# Nanobody designs against a CapF C-terminal domain-containing protein

The target was the capsular polysaccharide assembling protein CapF C-terminal domain-containing protein from the Patescibacteria group.

Target sequence: MKKTKIKIATEDDRGNISDIFYNHPIDHVAIIRSKKGTFRGDHYHKFTTQHIYMVKGSLRYYFRKVDEDNSKVRSTIIHEGELVTTVPNEIHALEMIEDNQFIAFSEGKRGGDDYESDTFRVSPSIMKNYRKIHPTGSAGRPKK

Starting nanobody, numbered sequentially along the chain: EVQLVESGGGLVQAGGSLRLSCVASGIIVEIAQLAWYRQPPGNERDWVATIYEELTNYADSVKGRFTVSRDNAKNTLYLQMNSLEPEDTATYYCWDQFRNIWGQGTLVTVSS

Predicted starting complex, target first:
Amino acid sequence: MKKTKIKIATEDDRGNISDIFYNHPIDHVAIIRSKKGTFRGDHYHKFTTQHIYMVKGSLRYYFRKVDEDNSKVRSTIIHEGELVTTVPNEIHALEMIEDNQFIAFSEGKRGGDDYESDTFRVSPSIMKNYRKIHPTGSAGRPKK
Amino acid sequence: EVQLVESGGGLVQAGGSLRLSCVASGIIVEIAQLAWYRQPPGNERDWVATIYEELTNYADSVKGRFTVSRDNAKNTLYLQMNSLEPEDTATYYCWDQFRNIWGQGTLVTVSS
């Protein structure tokens, strides 16, 4: 997992422009809107790299590598203007801590309909392991 | 066919308790992501609680008073509501996120 803040590329009296990707092949792009209290993910991909850019609101992002012990599960908050990259063989799950909107970018041999064929579900949820290991408020603390 | 049917609503005095039920058919409650919403008279639907596997989330206004749970053998979702307040008066709905299916609702009225 890699998290970065997307920098403002240009700014003037009308507002600003931020470049998310430049000269980077992307096979699939989706806008995802989610309600507070819902969950997504609990899966990994073998060939797909996925990027999530937070347009509005925030979510808690949970992750560990498939070959790591369950005690290695970590989390972070993805704030507006941040980009998270999920690499192949990394289990990830999303908790919608507020209403939010993000853009999902996917790159790999199979985009679109082939995304589901490269999606491997995990049960039980890695968020369950995280909550067991990390009591409320101790890890992934937001800056604010 | 997928169907959600709520029951257990009624009239209760402030400080009282109710348990709402949502019986599901055509889905497996154990593995679904299910939520309770409520619509106060003249207002929009508000999120109350979500359950996904063993994970639960609650709106701030109901934390500590309401508990979402399920009975997998009965394929039923529950909402236990304690320390009820007049502001809890609403029609309560269960919702299946994956299929975007709503129940018909059950009315809860809390009198002072």

Every structure and binding effect described here was predicted by computation, not measured.

## 1. Y52→V + N57→L

Both mutations fell in the binder's CDR2. Y52 had packed on target F39 and M127, while N57 had hydrogen-bonded to target E95, R131 and the backbone of G37.

Predicted affinity for Y52→V + N57→L came out far below that of the starting design. The model could not place the variant with confidence. Leucine cannot make asparagine's side-chain hydrogen bonds, a plausible cause, although the two mutations could not be separated.

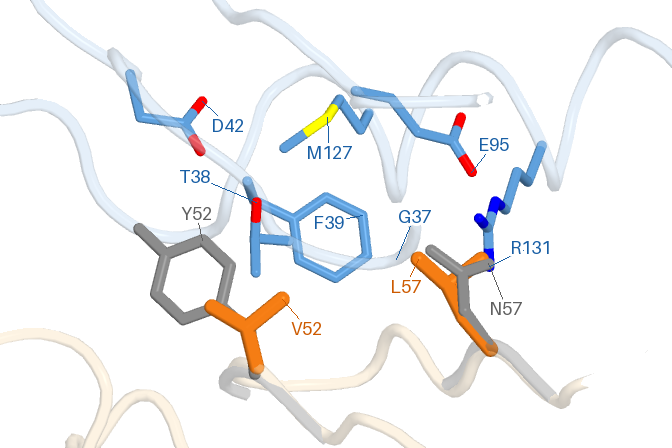
Y52→V + N57→L laid onto the earlier pose near target G37, F39, E95, M127 and R131, with old side chains gray, new ones orange and target residues blue. Throughout, dashed lines are the polar contacts of just the one model drawn; the text counts only contacts that most of the models share.

## 2. N57→G

This design changed only binder N57, which had linked target G37 and E95, both in strands, to R131 in a helix.

With N57→G, the modelled association seemed to deteriorate sharply, and no reliable pose emerged. Glycine removes the amide, which both donates and accepts hydrogen bonds, so losing that polar link was the likely cause.

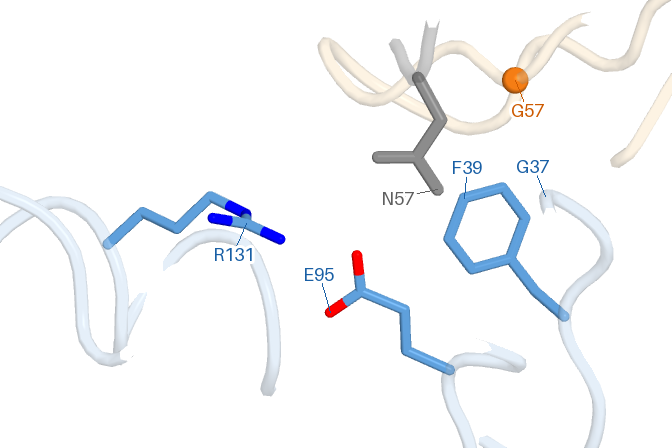
N57→G with target G37, F39, E95 and R131.

## 3. Y52→K

Lysine replaced the binder tyrosine that had rested on target F39 and M127.

The Y52→K variant's predicted affinity decreased greatly, and its position on the target was uncertain. A long, positively charged side chain may have been a poor neighbor for these two nonpolar residues.

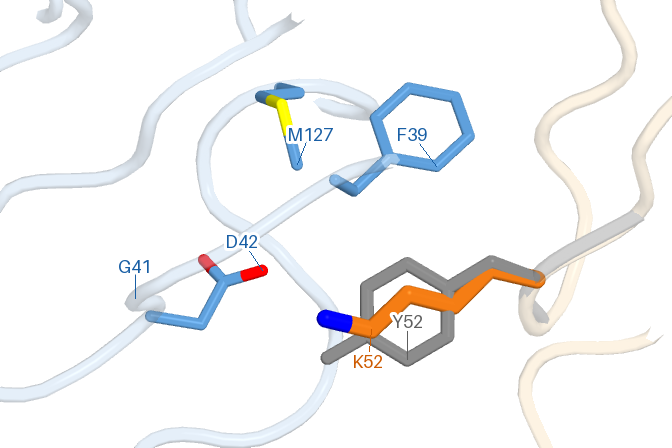
Y52→K laid onto the earlier pose beside target F39, D42 and M127.

## 4. Y52→F + E53→R + E54→T

Three consecutive CDR2 residues changed. Y52 had packed on target F39 and M127, E53 had hydrogen-bonded to the backbone of target S125, and E54 had only grazed target K128.

Predicted binding was down by a wide margin, with no dependable pose. Keeping an aromatic ring at 52 was not enough to preserve this design. The loop had also traded two negative charges for a positive one, which may have mattered near K128.

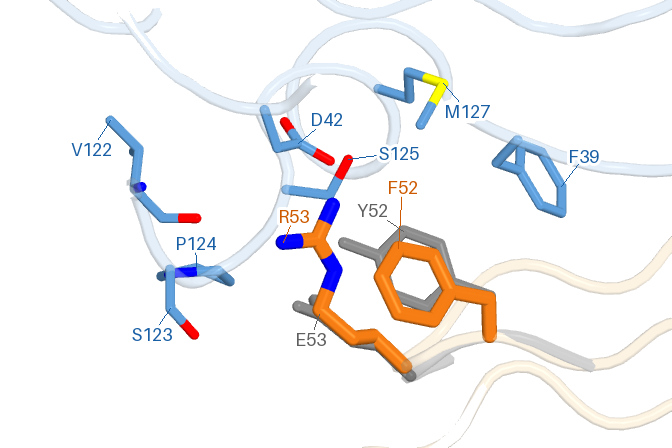
Y52→F and E53→R laid onto the earlier pose near target F39, D42, S125 and M127.

## 5. E54→Y

Tyrosine replaced binder E54, whose only contact had been a light brush with target K128.

With E54→Y, the predicted association seemed to worsen severely, and the complex could not be modelled confidently. So faint a contact did not explain the loss. The glutamate's charge may have helped from a distance, or the ring may have been too bulky.

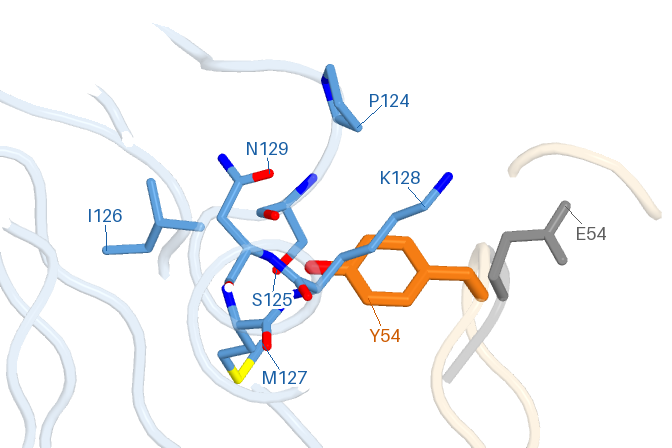
E54→Y laid onto the earlier pose beside the target stretch from P124 to N129.

## 6. Y52→M + E53→Q + Q97→N

Binder Y52 had lain against target F39 and M127, and E53 had bonded to the target's S125 backbone. In CDR3, Q97 had packed on target T38.

This variant's computed affinity fell steeply, leaving no credible pose. The design removed a ring, neutralized a charge and shortened a contact residue all at once, so no single mutation could be blamed.

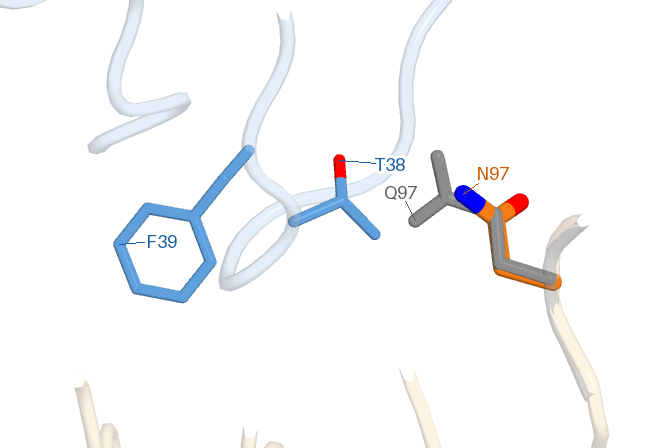
Q97→N laid onto the earlier pose next to target T38 and F39.

## 7. E54→K + T56→G

Binder E54 had just reached target K128, and T56 had used its backbone to hydrogen-bond to target R131.

Predicted affinity for E54→K + T56→G was far lower, and the binder found no settled position. Lysine may have been repelled by K128. Glycine keeps the backbone groups but could have loosened the loop that presented them.

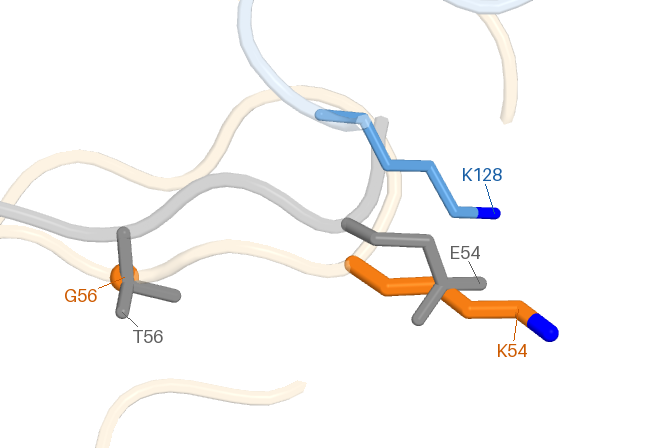
E54→K + T56→G laid onto the earlier pose near target K128.

## 8. Q97→F

Phenylalanine replaced the CDR3 glutamine that had packed on target T38.

With Q97→F, the modelled association seemed to improve, and this became the best design so far. F97 kept the T38 contact and also packed on target R40, while binder W95 gained a contact with target K35. The flat ring probably covered more of this strand, where threonine's methyl group and arginine's long side chain offer surface to pack against.

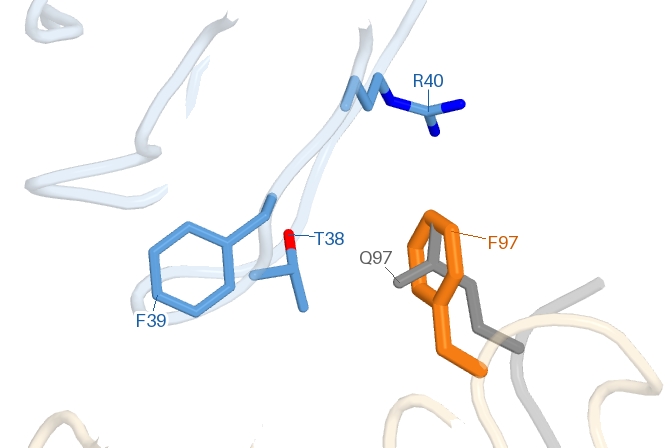
Q97→F with target T38, F39 and R40.

## 9. L55→V + T56→S + N57→G

These mutations were made on the Q97→F design. Binder L55 had packed on target F39, M127, K128 and R131, and T56 had made a backbone bond to R131. N57 had bonded to target G37, E95 and R131, and now also touched F39.

The variant's predicted affinity decreased drastically, with no trustworthy pose. N57→G had already been as damaging alone in the starting design, so this said little about the smaller side chains at 55 and 56.

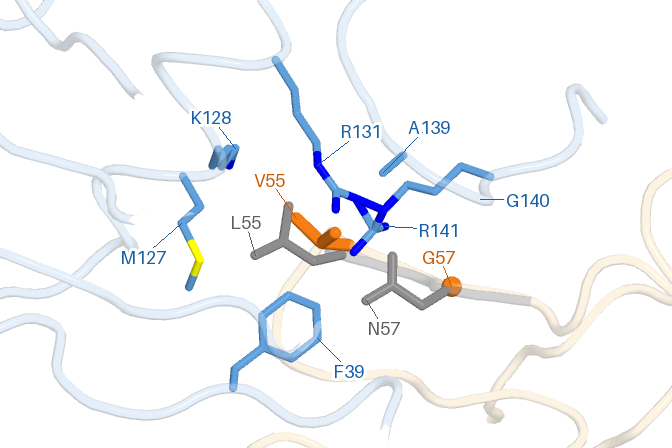
L55→V and N57→G laid onto the earlier pose near target F39, M127, K128 and R131.

## 10. I31→E + E53→G + N100→D

Binder I31 in CDR1 and N100 in CDR3 had made no lasting contact with the target. E53 had hydrogen-bonded to the backbone of target S125.

Computed binding was far down on the best design so far, and the placement was unreliable. Glycine could not have kept a side-chain bond to S125, but the two added acidic residues may also have contributed.

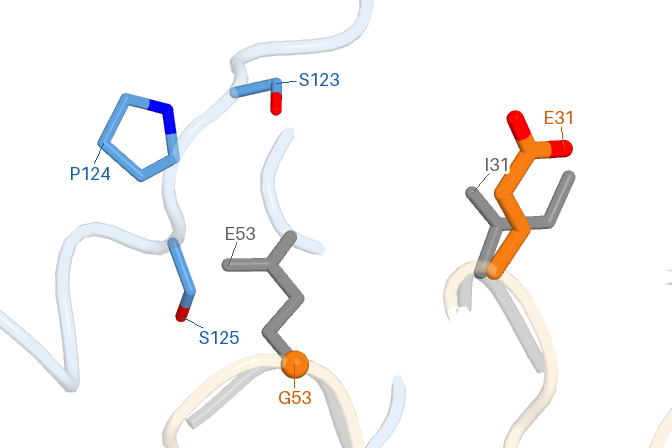
I31→E and E53→G laid onto the earlier pose near target S123, P124 and S125.

## 11. I31→S + N100→D

This design changed binder I31 and N100, neither of which had touched the target consistently.

With I31→S + N100→D, the predicted association seemed to weaken greatly, and no convincing complex formed in the model. The contacts offered no explanation.

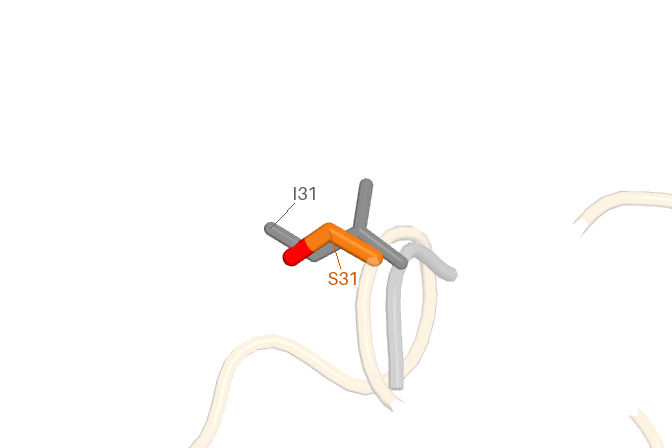
I31→S, with no target residue close enough to draw.

## 12. E54→D + F97→Y

In the best design so far, binder E54 had packed on target K128 and formed a salt bridge with it. F97 had packed on target T38 and R40.

The E54→D + F97→Y variant's predicted affinity decreased. D54 kept the salt bridge but lost the packing. Y97 stayed on T38 and hydrogen-bonded to R40 instead of packing on it. Binder E53 gained packing on target P124 and S125, and N57 on target G37, but W95 lost both K35 and T38. The lost packing may have outweighed the gains, though neither mutation was tested alone.

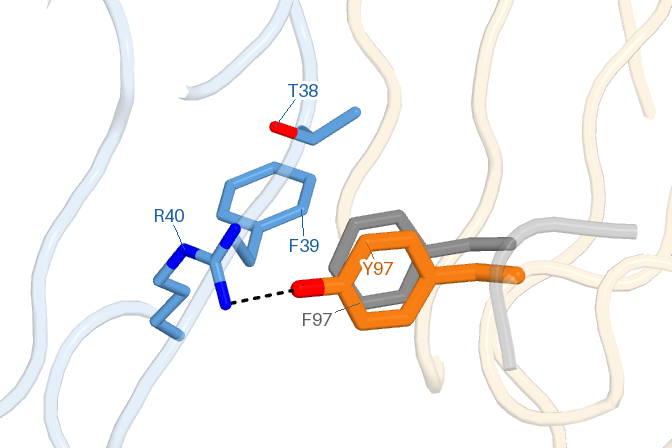
F97→Y with target T38, F39 and R40.

## 13. N100→D

This single mutation put a negative charge on a CDR3 residue that had no steady partner on the target.

Predicted affinity for N100→D was far lower, and the model settled on no clear pose. Contacts did not account for this. The mutation was nevertheless sufficient to upset the Q97→F design, so it may have contributed in designs 10 and 11.

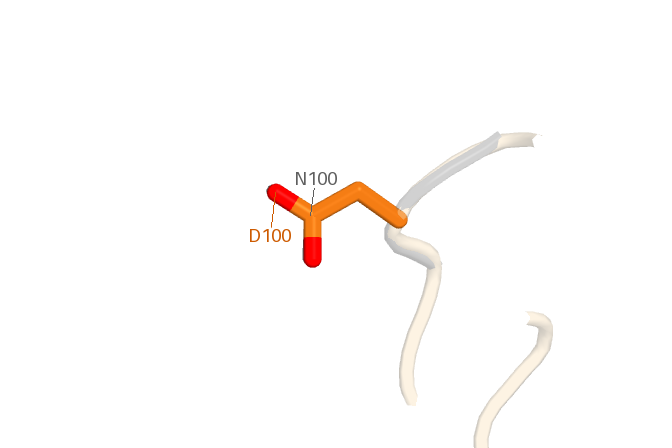
N100→D laid onto the earlier pose, with no target residue close enough to draw.

## 14. E54→P + Y58→P

Binder E54 had packed against and salt-bridged target K128, whereas Y58 had made no regular contact.

With E54→P + Y58→P, the modelled association seemed to deteriorate badly, and the pose became uncertain. Proline cannot form the salt bridge and restricts the backbone, so two of them may have distorted the segment carrying L55, T56 and N57.

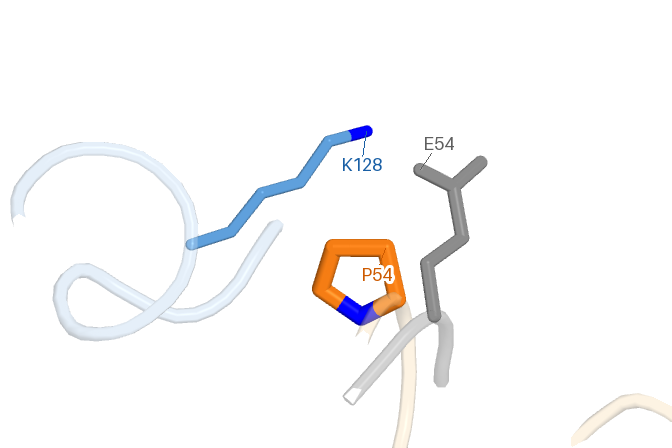
E54→P laid onto the earlier pose near target K128.

## 15. I31→S + F98→K

Two hydrophobic binder residues, one in CDR1 and one in CDR3, became polar. Neither had held a contact with the target.

The I31→S + F98→K variant's predicted affinity increased, and both mutations joined Q97→F in the best design so far. Neither new residue made a steady contact. Binder E53 gained packing on target P124 and S125, but also came close to the like-charged target D42. The benefit was presumably indirect and could not be assigned to either mutation.

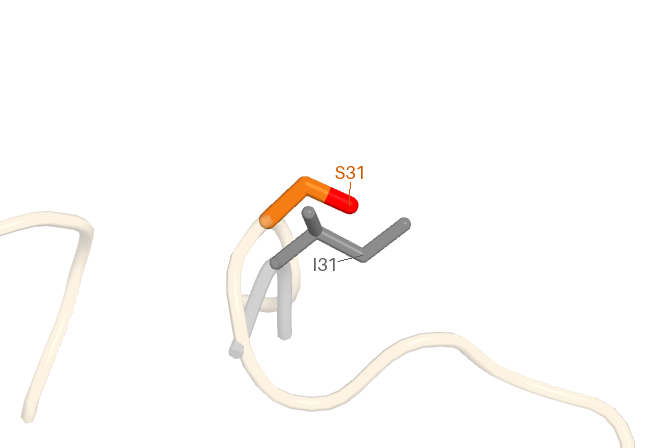
I31→S, with no target residue near enough to show.

## 16. Y58→L + W95→L + F97→Q

Binder W95 had packed on target K35 and T38, and F97 on target T38 and R40. Y58 had no consistent contact.

Predicted binding was down heavily, with no well-defined pose. Removing both CDR3 rings from T38 probably cost too much packing, and F97→Q reversed an earlier gain. The share due to each mutation remained unknown.

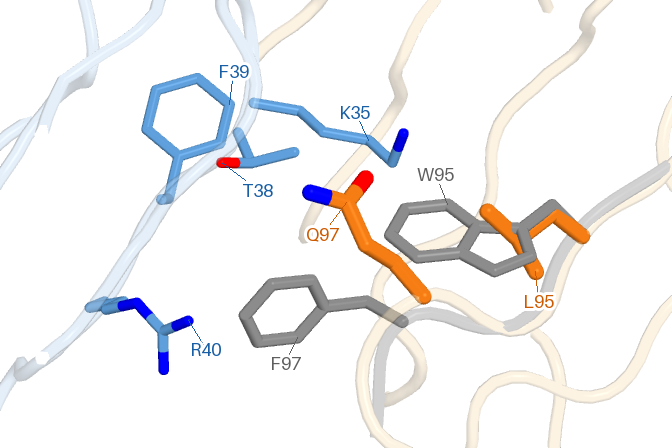
W95→L and F97→Q laid onto the earlier pose near target K35, T38, F39 and R40.

## 17. E30→S + Y52→N + N100→D

Binder E30 and N100 had made no stable contacts. Y52 had packed on target F39 and M127 and, by this stage, also hydrogen-bonded to target D42.

With these three mutations, the predicted association seemed to improve, and all were carried forward in the new best design so far. S30 and D100 made no steady contacts, and N52 only skimmed F39. The pose shifted, and binder E54 now packed on target P124 and S125 and bonded to the S125 backbone. Binder E53 left P124 and its unfavorable position near D42, while binder Y37 lost its packing on target K35.

The shift may have helped by relieving that repulsion and bringing E54 onto the target loop. No mutation could be credited alone. Every earlier design that changed Y52 or included N100→D had fared much worse, so their effects probably depended on context.

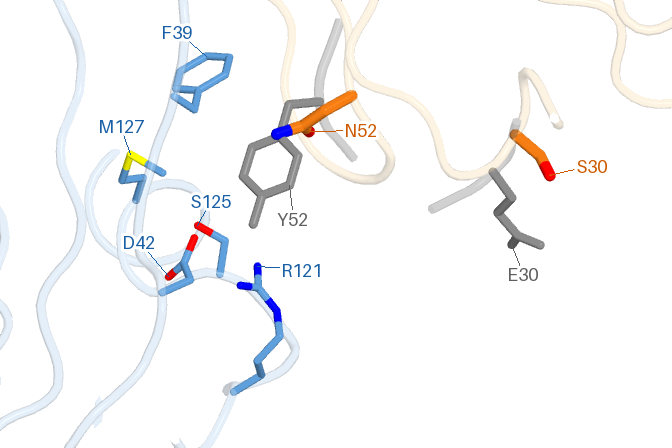
E30→S and Y52→N with target F39, D42, R121, S125 and M127.

## 18. N57→S

Serine replaced binder N57, which had still packed on target F39 and hydrogen-bonded to target E95, R131 and the G37 backbone.

The N57→S variant's predicted affinity decreased greatly. S57 kept the F39 packing but lost the hydrogen bonds, and a new bond from binder E54 to target S123 did not compensate. Serine was probably too short to link the partners that the amide had reached, consistent with the glycine and leucine results.

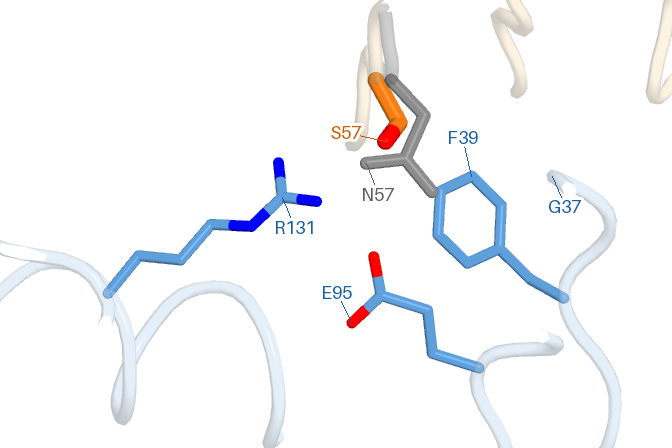
N57→S with target G37, F39, E95 and R131.

## The best design overall

Design 17 was the best, carrying E30→S + I31→S + Y52→N + Q97→F + F98→K + N100→D. It was predicted to bind far better than the starting design, and its interface was modelled with confidence.

Final sequence: EVQLVESGGGLVQAGGSLRLSCVASGIIVSSAQLAWYRQPPGNERDWVATINEELTNYADSVKGRFTVSRDNAKNTLYLQMNSLEPEDTATYYCWDFKRDIWGQGTLVTVSS

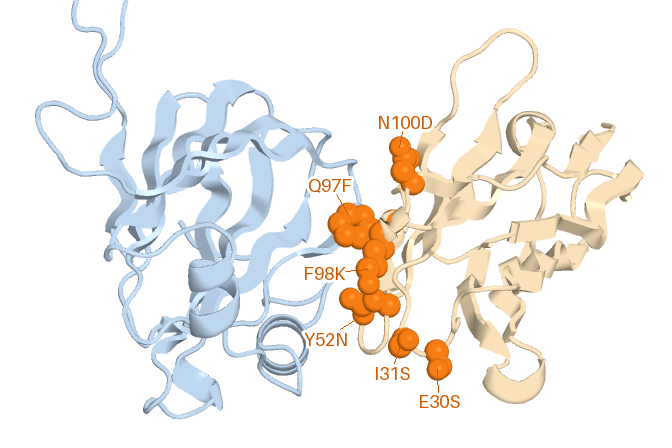
The final complex, with the target pale blue, the binder pale orange and side chains that differ from the start as orange spheres.

## What the predictions favored

The predictions favored asparagine at binder 57, whose amide joined target G37, E95 and R131. Every design that replaced it fared far worse. Beside it, binder L55 supplied hydrophobic packing on target F39, M127, K128 and R131, and the T56 backbone bonded to R131, though neither was mutated alone.

In CDR3, aromatic side chains were favored, with W95 on target K35 and T38, and F97 on target T38 and R40. Q97→F was the only gain traced to one mutation. Binder Q33, W47 and T50, never varied, held the target's K36 to F39 stretch through packing and hydrogen bonds to its backbone.

Glutamate was preferred at binder 54, where it met target K128 or, after the shift, P124 and S125. Position 52 accepted tyrosine or, in the final combination, asparagine. The models argued against tyrosine at 54, lysine at 52 and, less directly, glycine or proline substitutions in CDR2. Mutations away from the interface could also swing the predictions either way, so N100→D was supported only within the final combination.